# Side-chain swaps in a minibinder against a thioredoxin domain-containing protein

Target, a thioredoxin domain-containing protein: MKEIHELTSMDMVDSFIQQHNLTFLYVSRQECSVCHALLPKIRELLQPYPSIALGHIDANQVEEVASKFLIFTVPIMLVLVEQKEVVRADRFVRLDRLAEQLEQIYSSYA

Starting binder, 66 residues: PPPNLTPEQRRALRAAAVERAKARIELFGRRIRRQIENGDGVEAVLQALRELAQWLREEVERVLAQ

The predicted pose of the binder on its target:
């Protein structure tokens, strides 16, 4: 099962992004049932990619994440390559297309 | 349905989309340069270009839907 790094402060978020060349940020709120239902599917999608680091952020706990990443709804999924956002998805994500994008990022970066 | 956005928020998201497009071009450029150096052939480069074009087209569509 893909490891989830719980990022509980903005300092942790910033450090996480700096320490990993490929990051997947999953931003949720505790009361968001769609967020809880989607996260297991995201973990499954990321299983083939050991060097993509999965970070989870509760926007209620890390309020700064909303202004930093322009987050107006949850869930939000961000894929960063060398600290630069290359994918942004929301609750309307097509998981088959996200899977294609992840493979293309991984093969293009590696 | 999309969120209700102020004109200022919409402009910020559009600016972010431009930066995202630049990052995608850099990523695929790295891949294409590597393919050329490795002698992977014209078909590999053309496939990379088709993938990039799809990503950029989708980004434009997302921006226009805002």

The site on the target comprised a strand region (Val81 and Lys84 to Arg88, with Glu82 in the connecting loop), a helix running from Arg97 to Tyr109, and a loop bearing Leu70, Phe72 and Thr73. The binder's first helix reached all three regions, its second helix lay mainly against the target helix, and its N-terminal loop met the target loop.

All structures and changes in binding described here were computed, not measured. Each variant was compared with the baseline, meaning the best design up to that point.

## 1. Leu64 to Lys

Leu64, near the end of the binder's second helix, had no stable contact with the target. Its swap to Lys was predicted to bring a gain in affinity, and the variant became the baseline. Lys64 made no stable contact either, so the interface did not explain the gain.

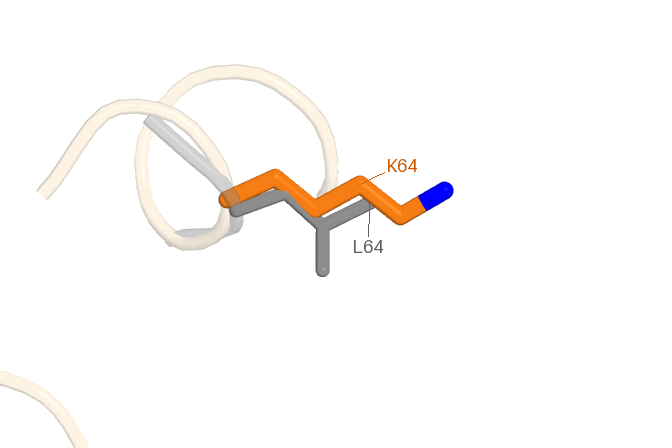
Leu64 to Lys, with the old side chain in gray and the new in orange; target residues, blue in other close-ups, are too distant to appear. Each close-up shows one of several predicted models, with close polar atoms joined by dashes; only those that persist from model to model count as bonds in the text.

## 2. Trp55 to Asn

Trp55, in the binder's second helix, lay against target Val86, Val87, Gln101 and Ile105 and hydrogen-bonded to Gln104. With Asn in its place, predicted engagement of the target waned. Asn55 formed hydrogen bonds to target Arg97 and Gln104 but lost the nonpolar contacts. Polar bonds apparently could not replace a large ring bridging the target's strand and helix.

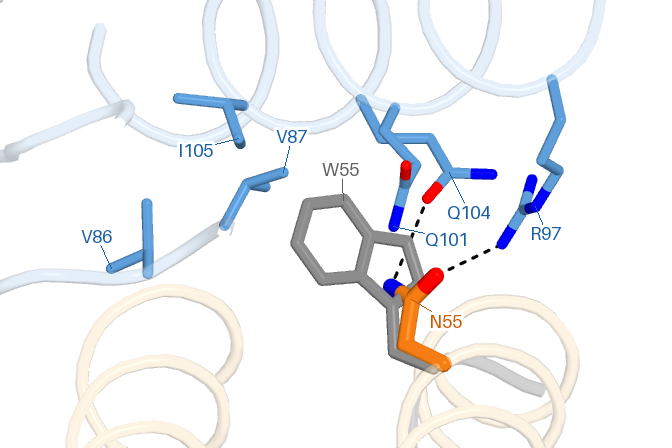
Trp55 to Asn, with target Val86, Val87, Arg97, Gln101, Gln104 and Ile105.

## 3. Trp55 to Asp

The same bridging Trp55 was next changed to Asp. Under this swap, the modelled affinity moved sharply downward. Asp55 formed a salt bridge with target Arg97 and touched Gln101, but reached neither the valines nor Ile105. Binder Arg30 also lost its contact with target Tyr109, and binder Arg31 its hydrogen bond to Ser108. A charge beside a hydrophobic patch probably added to the cost of removing the ring.

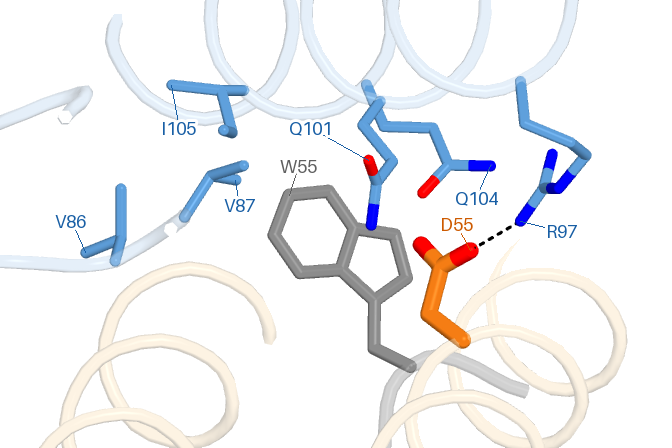
Trp55 to Asp, with target Val86, Val87, Arg97, Gln101, Gln104 and Ile105.

## 4. Leu27 to Gly

Leu27, in the binder's first helix, nestled among target Val81, Ile105, Ser108 and Tyr109. All told, the Gly variant was expected to bind the target far more weakly. It could not be placed reliably on the target, so its contacts were unknown. Glycine has no side chain and favors helices poorly, so the swap may have both emptied a hydrophobic pocket and loosened the helix.

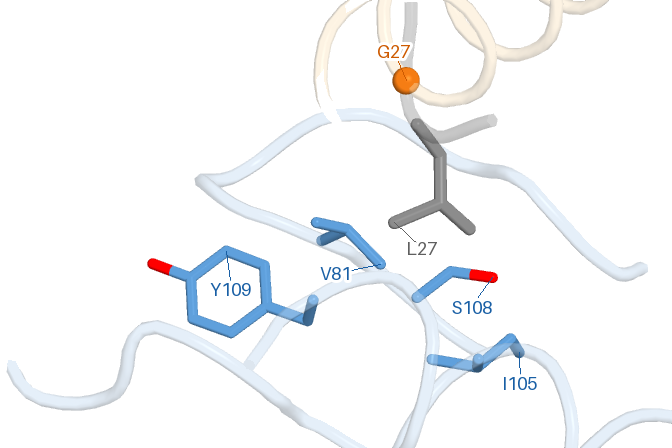
Leu27 to Gly, superimposed on the baseline's pose, with target Val81, Ile105, Ser108 and Tyr109.

## 5. Arg34 to Ala

Arg34, late in the binder's first helix, hydrogen-bonded to the backbone of target Ser107, Ser108 and Ala110 and rested against Ala110. According to the prediction, the Ala variant bound the target worse than the baseline. Ala34 had no lasting contact with the target. The C-terminal end of a helix exposes carbonyl oxygens that suit a long, positive hydrogen-bond donor, and losing this cap was the likely cost.

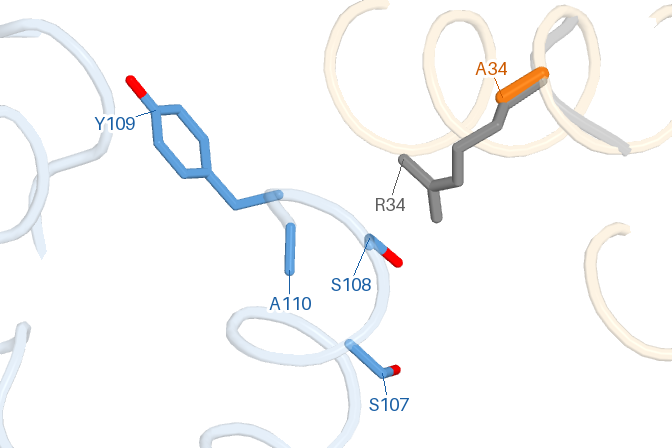
Arg34 to Ala, with target Ser107, Ser108, Tyr109 and Ala110.

## 6. Gln9 to Phe

Gln9, early in the binder's first helix, leaned on target Phe72. The computed result for Phe at this position was a loss in affinity. Phe9 still touched Phe72, but binder Leu5 and Leu13 no longer did, and binder Pro3 parted from target Thr73. The bulkier ring seemed to displace its neighbors from the target loop.

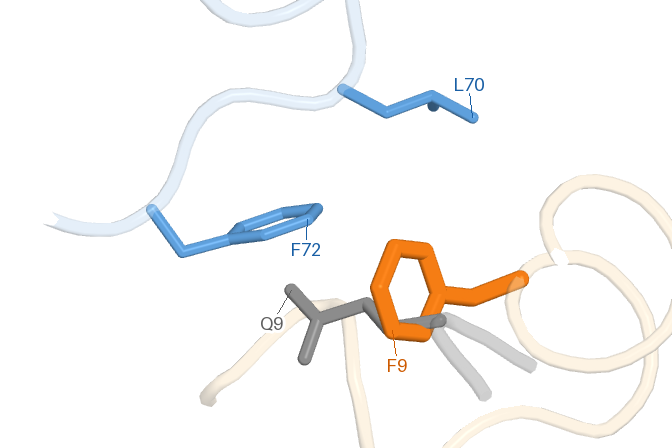
Gln9 to Phe, with target Leu70 and Phe72.

## 7. Trp55 to Tyr

Binder Trp55, which spanned the target's strand valines and its helix at Gln101, Gln104 and Ile105, was swapped for another aromatic residue, Tyr. Modelled engagement of the target waned greatly. Tyr55 made only a hydrogen bond to the backbone of target Val86. Binder Arg24 gave up its own bond to that backbone and shifted to target Gln104 and Ile105, while binder Arg30 left Tyr109. Aromatic character alone was evidently insufficient, which suggested that the size and shape of the indole mattered.

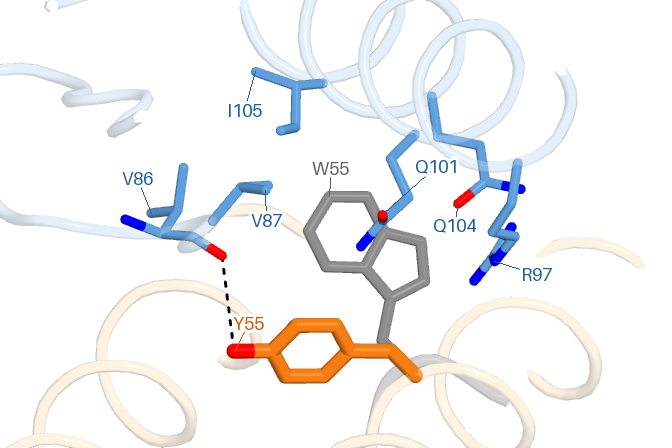
Trp55 to Tyr, with target Val86, Val87, Arg97, Gln101, Gln104 and Ile105.

## 8. Phe28 to Asp

Phe28, in the binder's first helix, only grazed target Gln104 and Ser108. Under the swap to Asp, predicted affinity moved downward. Asp28 kept a marginal contact with Ser108, but binder Arg24 moved from target Val86 to Gln104, and binder Arg30 lost Tyr109. Phe28 may therefore have acted indirectly, by holding nearby interface side chains in place.

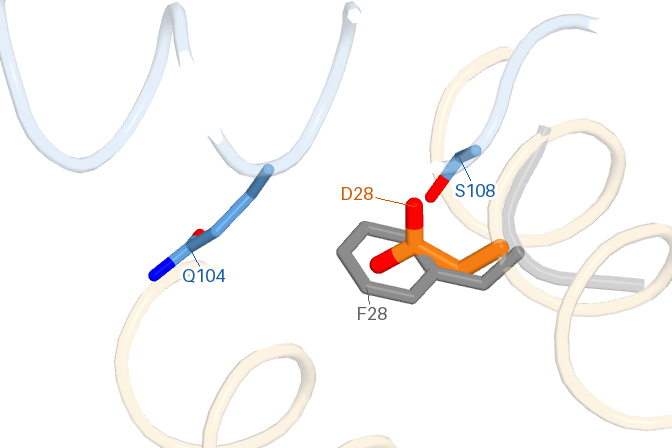
Phe28 to Asp, with target Gln104 and Ser108.

## 9. Arg34 to Val

Binder Arg34, which capped the target helix at Ser107, Ser108 and Ala110, was changed to Val. Overall, this variant was predicted to bind more weakly. Val34 had no stable partner on the target, and binder Leu27 lost contact with target Tyr109. As with Ala, the probable cause was a side chain too short to reach the backbone and unable to donate hydrogen bonds.

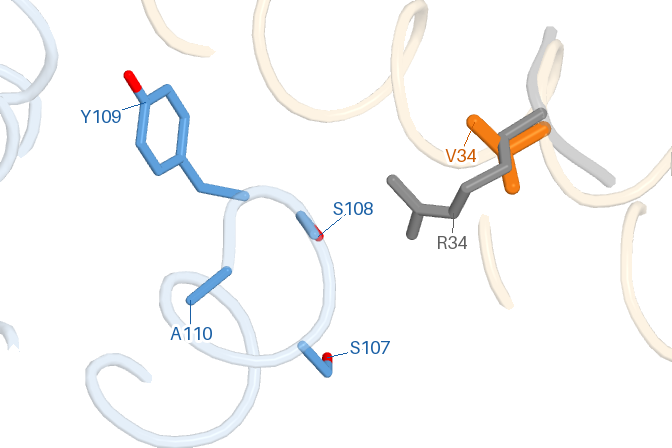
Arg34 to Val, with target Ser107, Ser108, Tyr109 and Ala110.

## 10. Arg30 to Thr

Arg30, in the binder's first helix, formed a salt bridge with target Glu82, lay along Tyr109 and hydrogen-bonded to that residue's backbone. The prediction had the Thr variant binding worse than the baseline. Thr30 held none of these contacts. In addition, binder Leu27 lost target Val81 and Tyr109, and binder Arg34 lost its bond to Ser107. The arginine appeared both to supply a charge pair and to steady its neighbors.

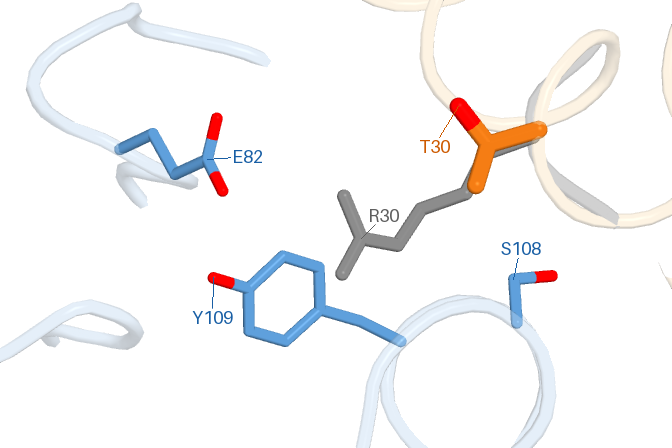
Arg30 to Thr, with target Glu82, Ser108 and Tyr109.

## 11. Leu5 to Tyr

Leu5, in the binder's N-terminal loop, sat against target Phe72. The swap to Tyr made no real difference to predicted affinity, and Leu was retained. Tyr5 also met Phe72, while binder Pro3 lost contact with target Thr73. This peripheral position seemed to accept either large side chain.

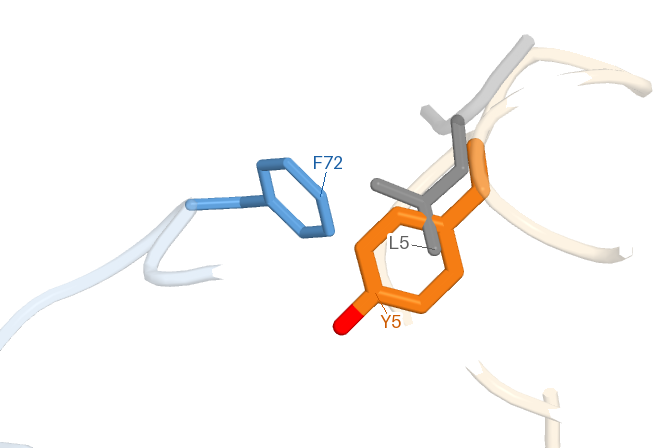
Leu5 to Tyr, with target Phe72.

## 12. Ala12 to Ile

Ala12, in the binder's first helix, touched target Leu70. In the Ile variant, computed engagement of the target waned. Ile12 touched the same leucine and no other contact changed, so the contacts offered no clear explanation. A branched side chain may have fitted the space or the helix less well than alanine.

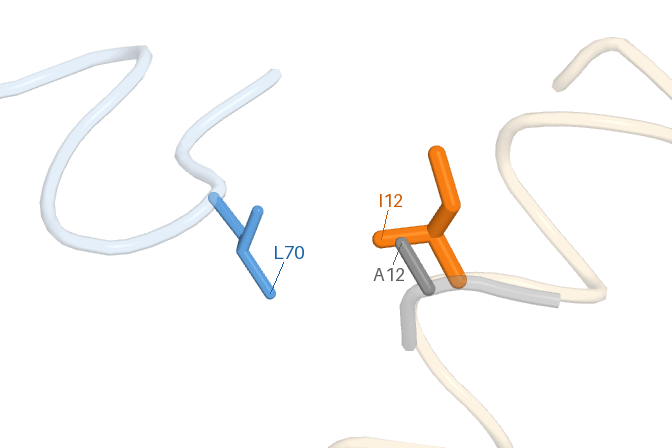
Ala12 to Ile, with target Leu70.

## 13. Arg24 to Leu

Arg24, in the binder's first helix, lay against target Val86 and hydrogen-bonded to its backbone. Under the swap to Leu, predicted affinity moved upward, and this variant, which also carried Lys64, became the baseline. Leu24 kept the Val86 contact without the hydrogen bond. A nonpolar side chain plausibly suited the valine better, avoiding the cost of partly burying a charge. Binder Arg20 gained a contact with target Arg88, but that had also appeared in several unfavorable variants and was unlikely to be the cause.

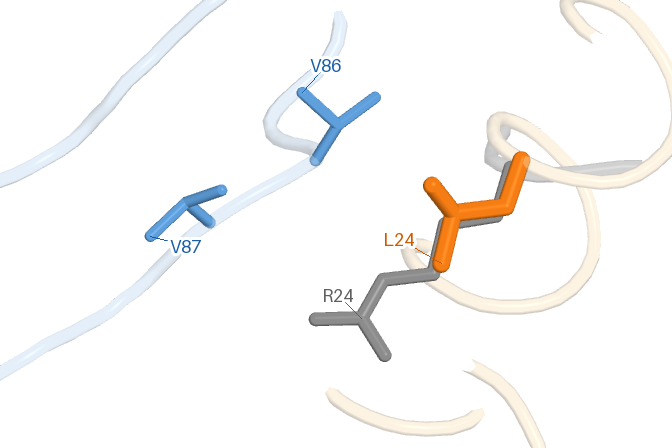
Arg24 to Leu, with target Val86 and Val87.

## 14. Lys64 to Glu

Binder Lys64, which stood clear of the target, was swapped for the oppositely charged Glu. All told, the variant was expected to bind no differently, and Lys stayed. Glu64 likewise made no stable contact. Since either charge served, the earlier gain may have come from replacing an exposed leucine with a polar residue.

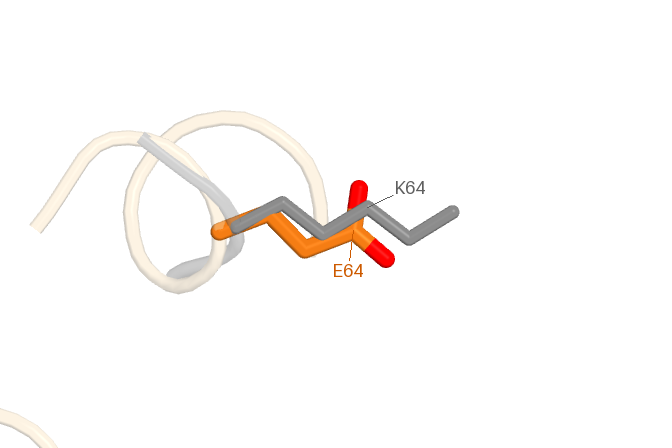
Lys64 to Glu, with no target residue near enough to be drawn.

## 15. Arg30 to Val

In the current baseline, binder Arg30 contacted the target only through its salt bridge with Glu82. According to the prediction, the Val variant bound worse than the baseline. Val30 merely brushed target Ser108. Together with the Thr result, this pointed to a need for length and positive charge opposite Glu82.

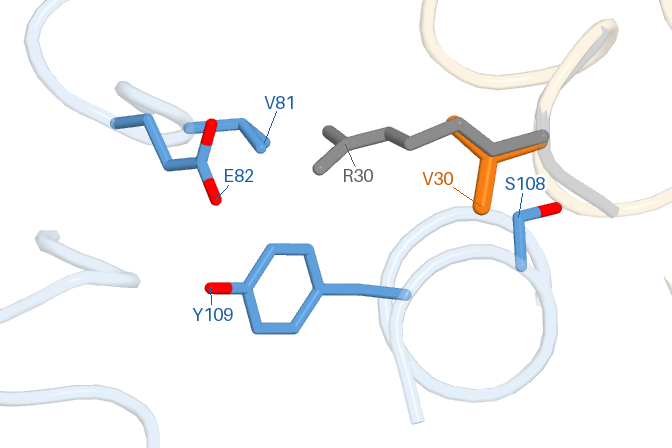
Arg30 to Val, with target Val81, Glu82, Ser108 and Tyr109.

## 16. Glu58 to Trp

Glu58, in the binder's second helix, lay alongside target Arg97 and formed a salt bridge with it. The swap to Trp gave a predicted loss in affinity. Trp58 touched target Arg97 and Gln101, binder Trp55 regained a contact with Val86, and binder Glu61 took over the salt bridge. However, binder Gln54 lost Arg97, and binder Arg62 came close to the similarly charged target Arg88. That repulsion and the loss of the original charge pair may have outweighed the added contact.

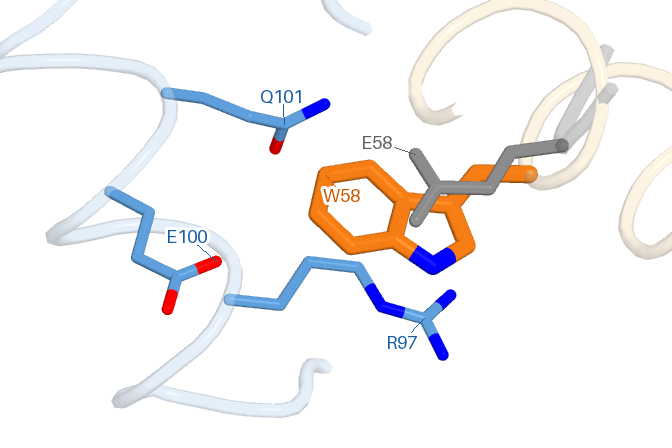
Glu58 to Trp, with target Arg97, Glu100 and Gln101.

## 17. Leu24 to Ile

Binder Leu24, which rested on target Val86, was changed to its isomer Ile. Predicted engagement of the target persisted essentially unchanged, and Leu was kept. Ile24 also met Val86, as did binder Trp55, while binder Arg20 lost its direct contact with target Arg88. Aliphatic character seemed to matter more here than the exact branching.

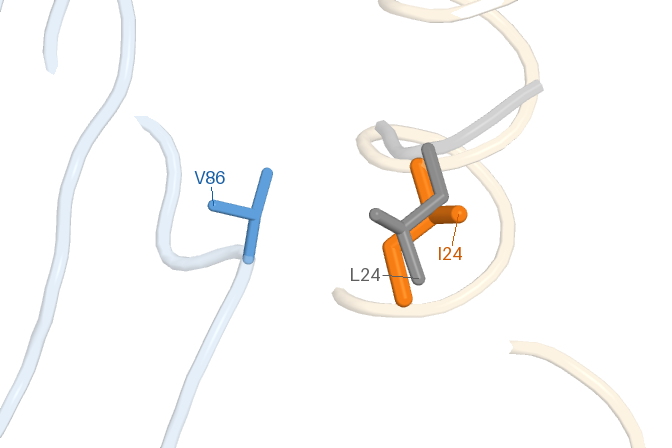
Leu24 to Ile, with target Val86.

## Final design

The best design carried two swaps, Leu64 to Lys and Arg24 to Leu. It was predicted to bind far better than the starting binder, and its interface was modelled with confidence.

Final sequence: PPPNLTPEQRRALRAAAVERAKALIELFGRRIRRQIENGDGVEAVLQALRELAQWLREEVERVKAQ

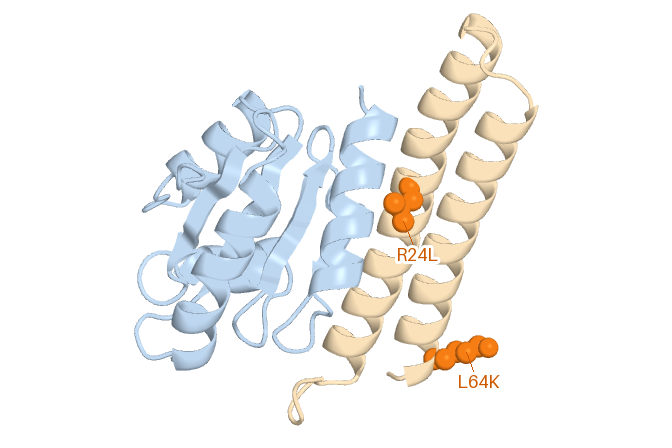
The final complex, with the target in pale blue, the binder in pale orange and the changed side chains, Leu24 and Lys64, as orange spheres.

## What this target wants from a binder

The predictions favored a hydrophobic center between the target's strand and helix. Binder Leu27, against target Val81, Ile105 and Tyr109, and binder Trp55, against Val87, Gln101 and Ile105, were the costliest residues to replace, and even Tyr could not stand in for Trp. Beside them, binder position 24 did better with Leu or Ile than with Arg against target Val86.

Around this center, the predictions favored charged binder side chains matched to their partners: Arg30 for target Glu82, Arg34 for the backbone at the end of the target helix, and Glu58 for target Arg97. They also favored keeping binder Phe28, despite its slight contact, and a residue of either charge over Leu at the distant position 64.

The changes to avoid were shrinking the hydrophobic anchors, placing Asp in or beside the center, shortening Arg30 or Arg34, and adding bulk at binder positions 9, 12 or 58. A new hydrogen bond or salt bridge at position 55 never made up, in predicted affinity, for the nonpolar contact it replaced.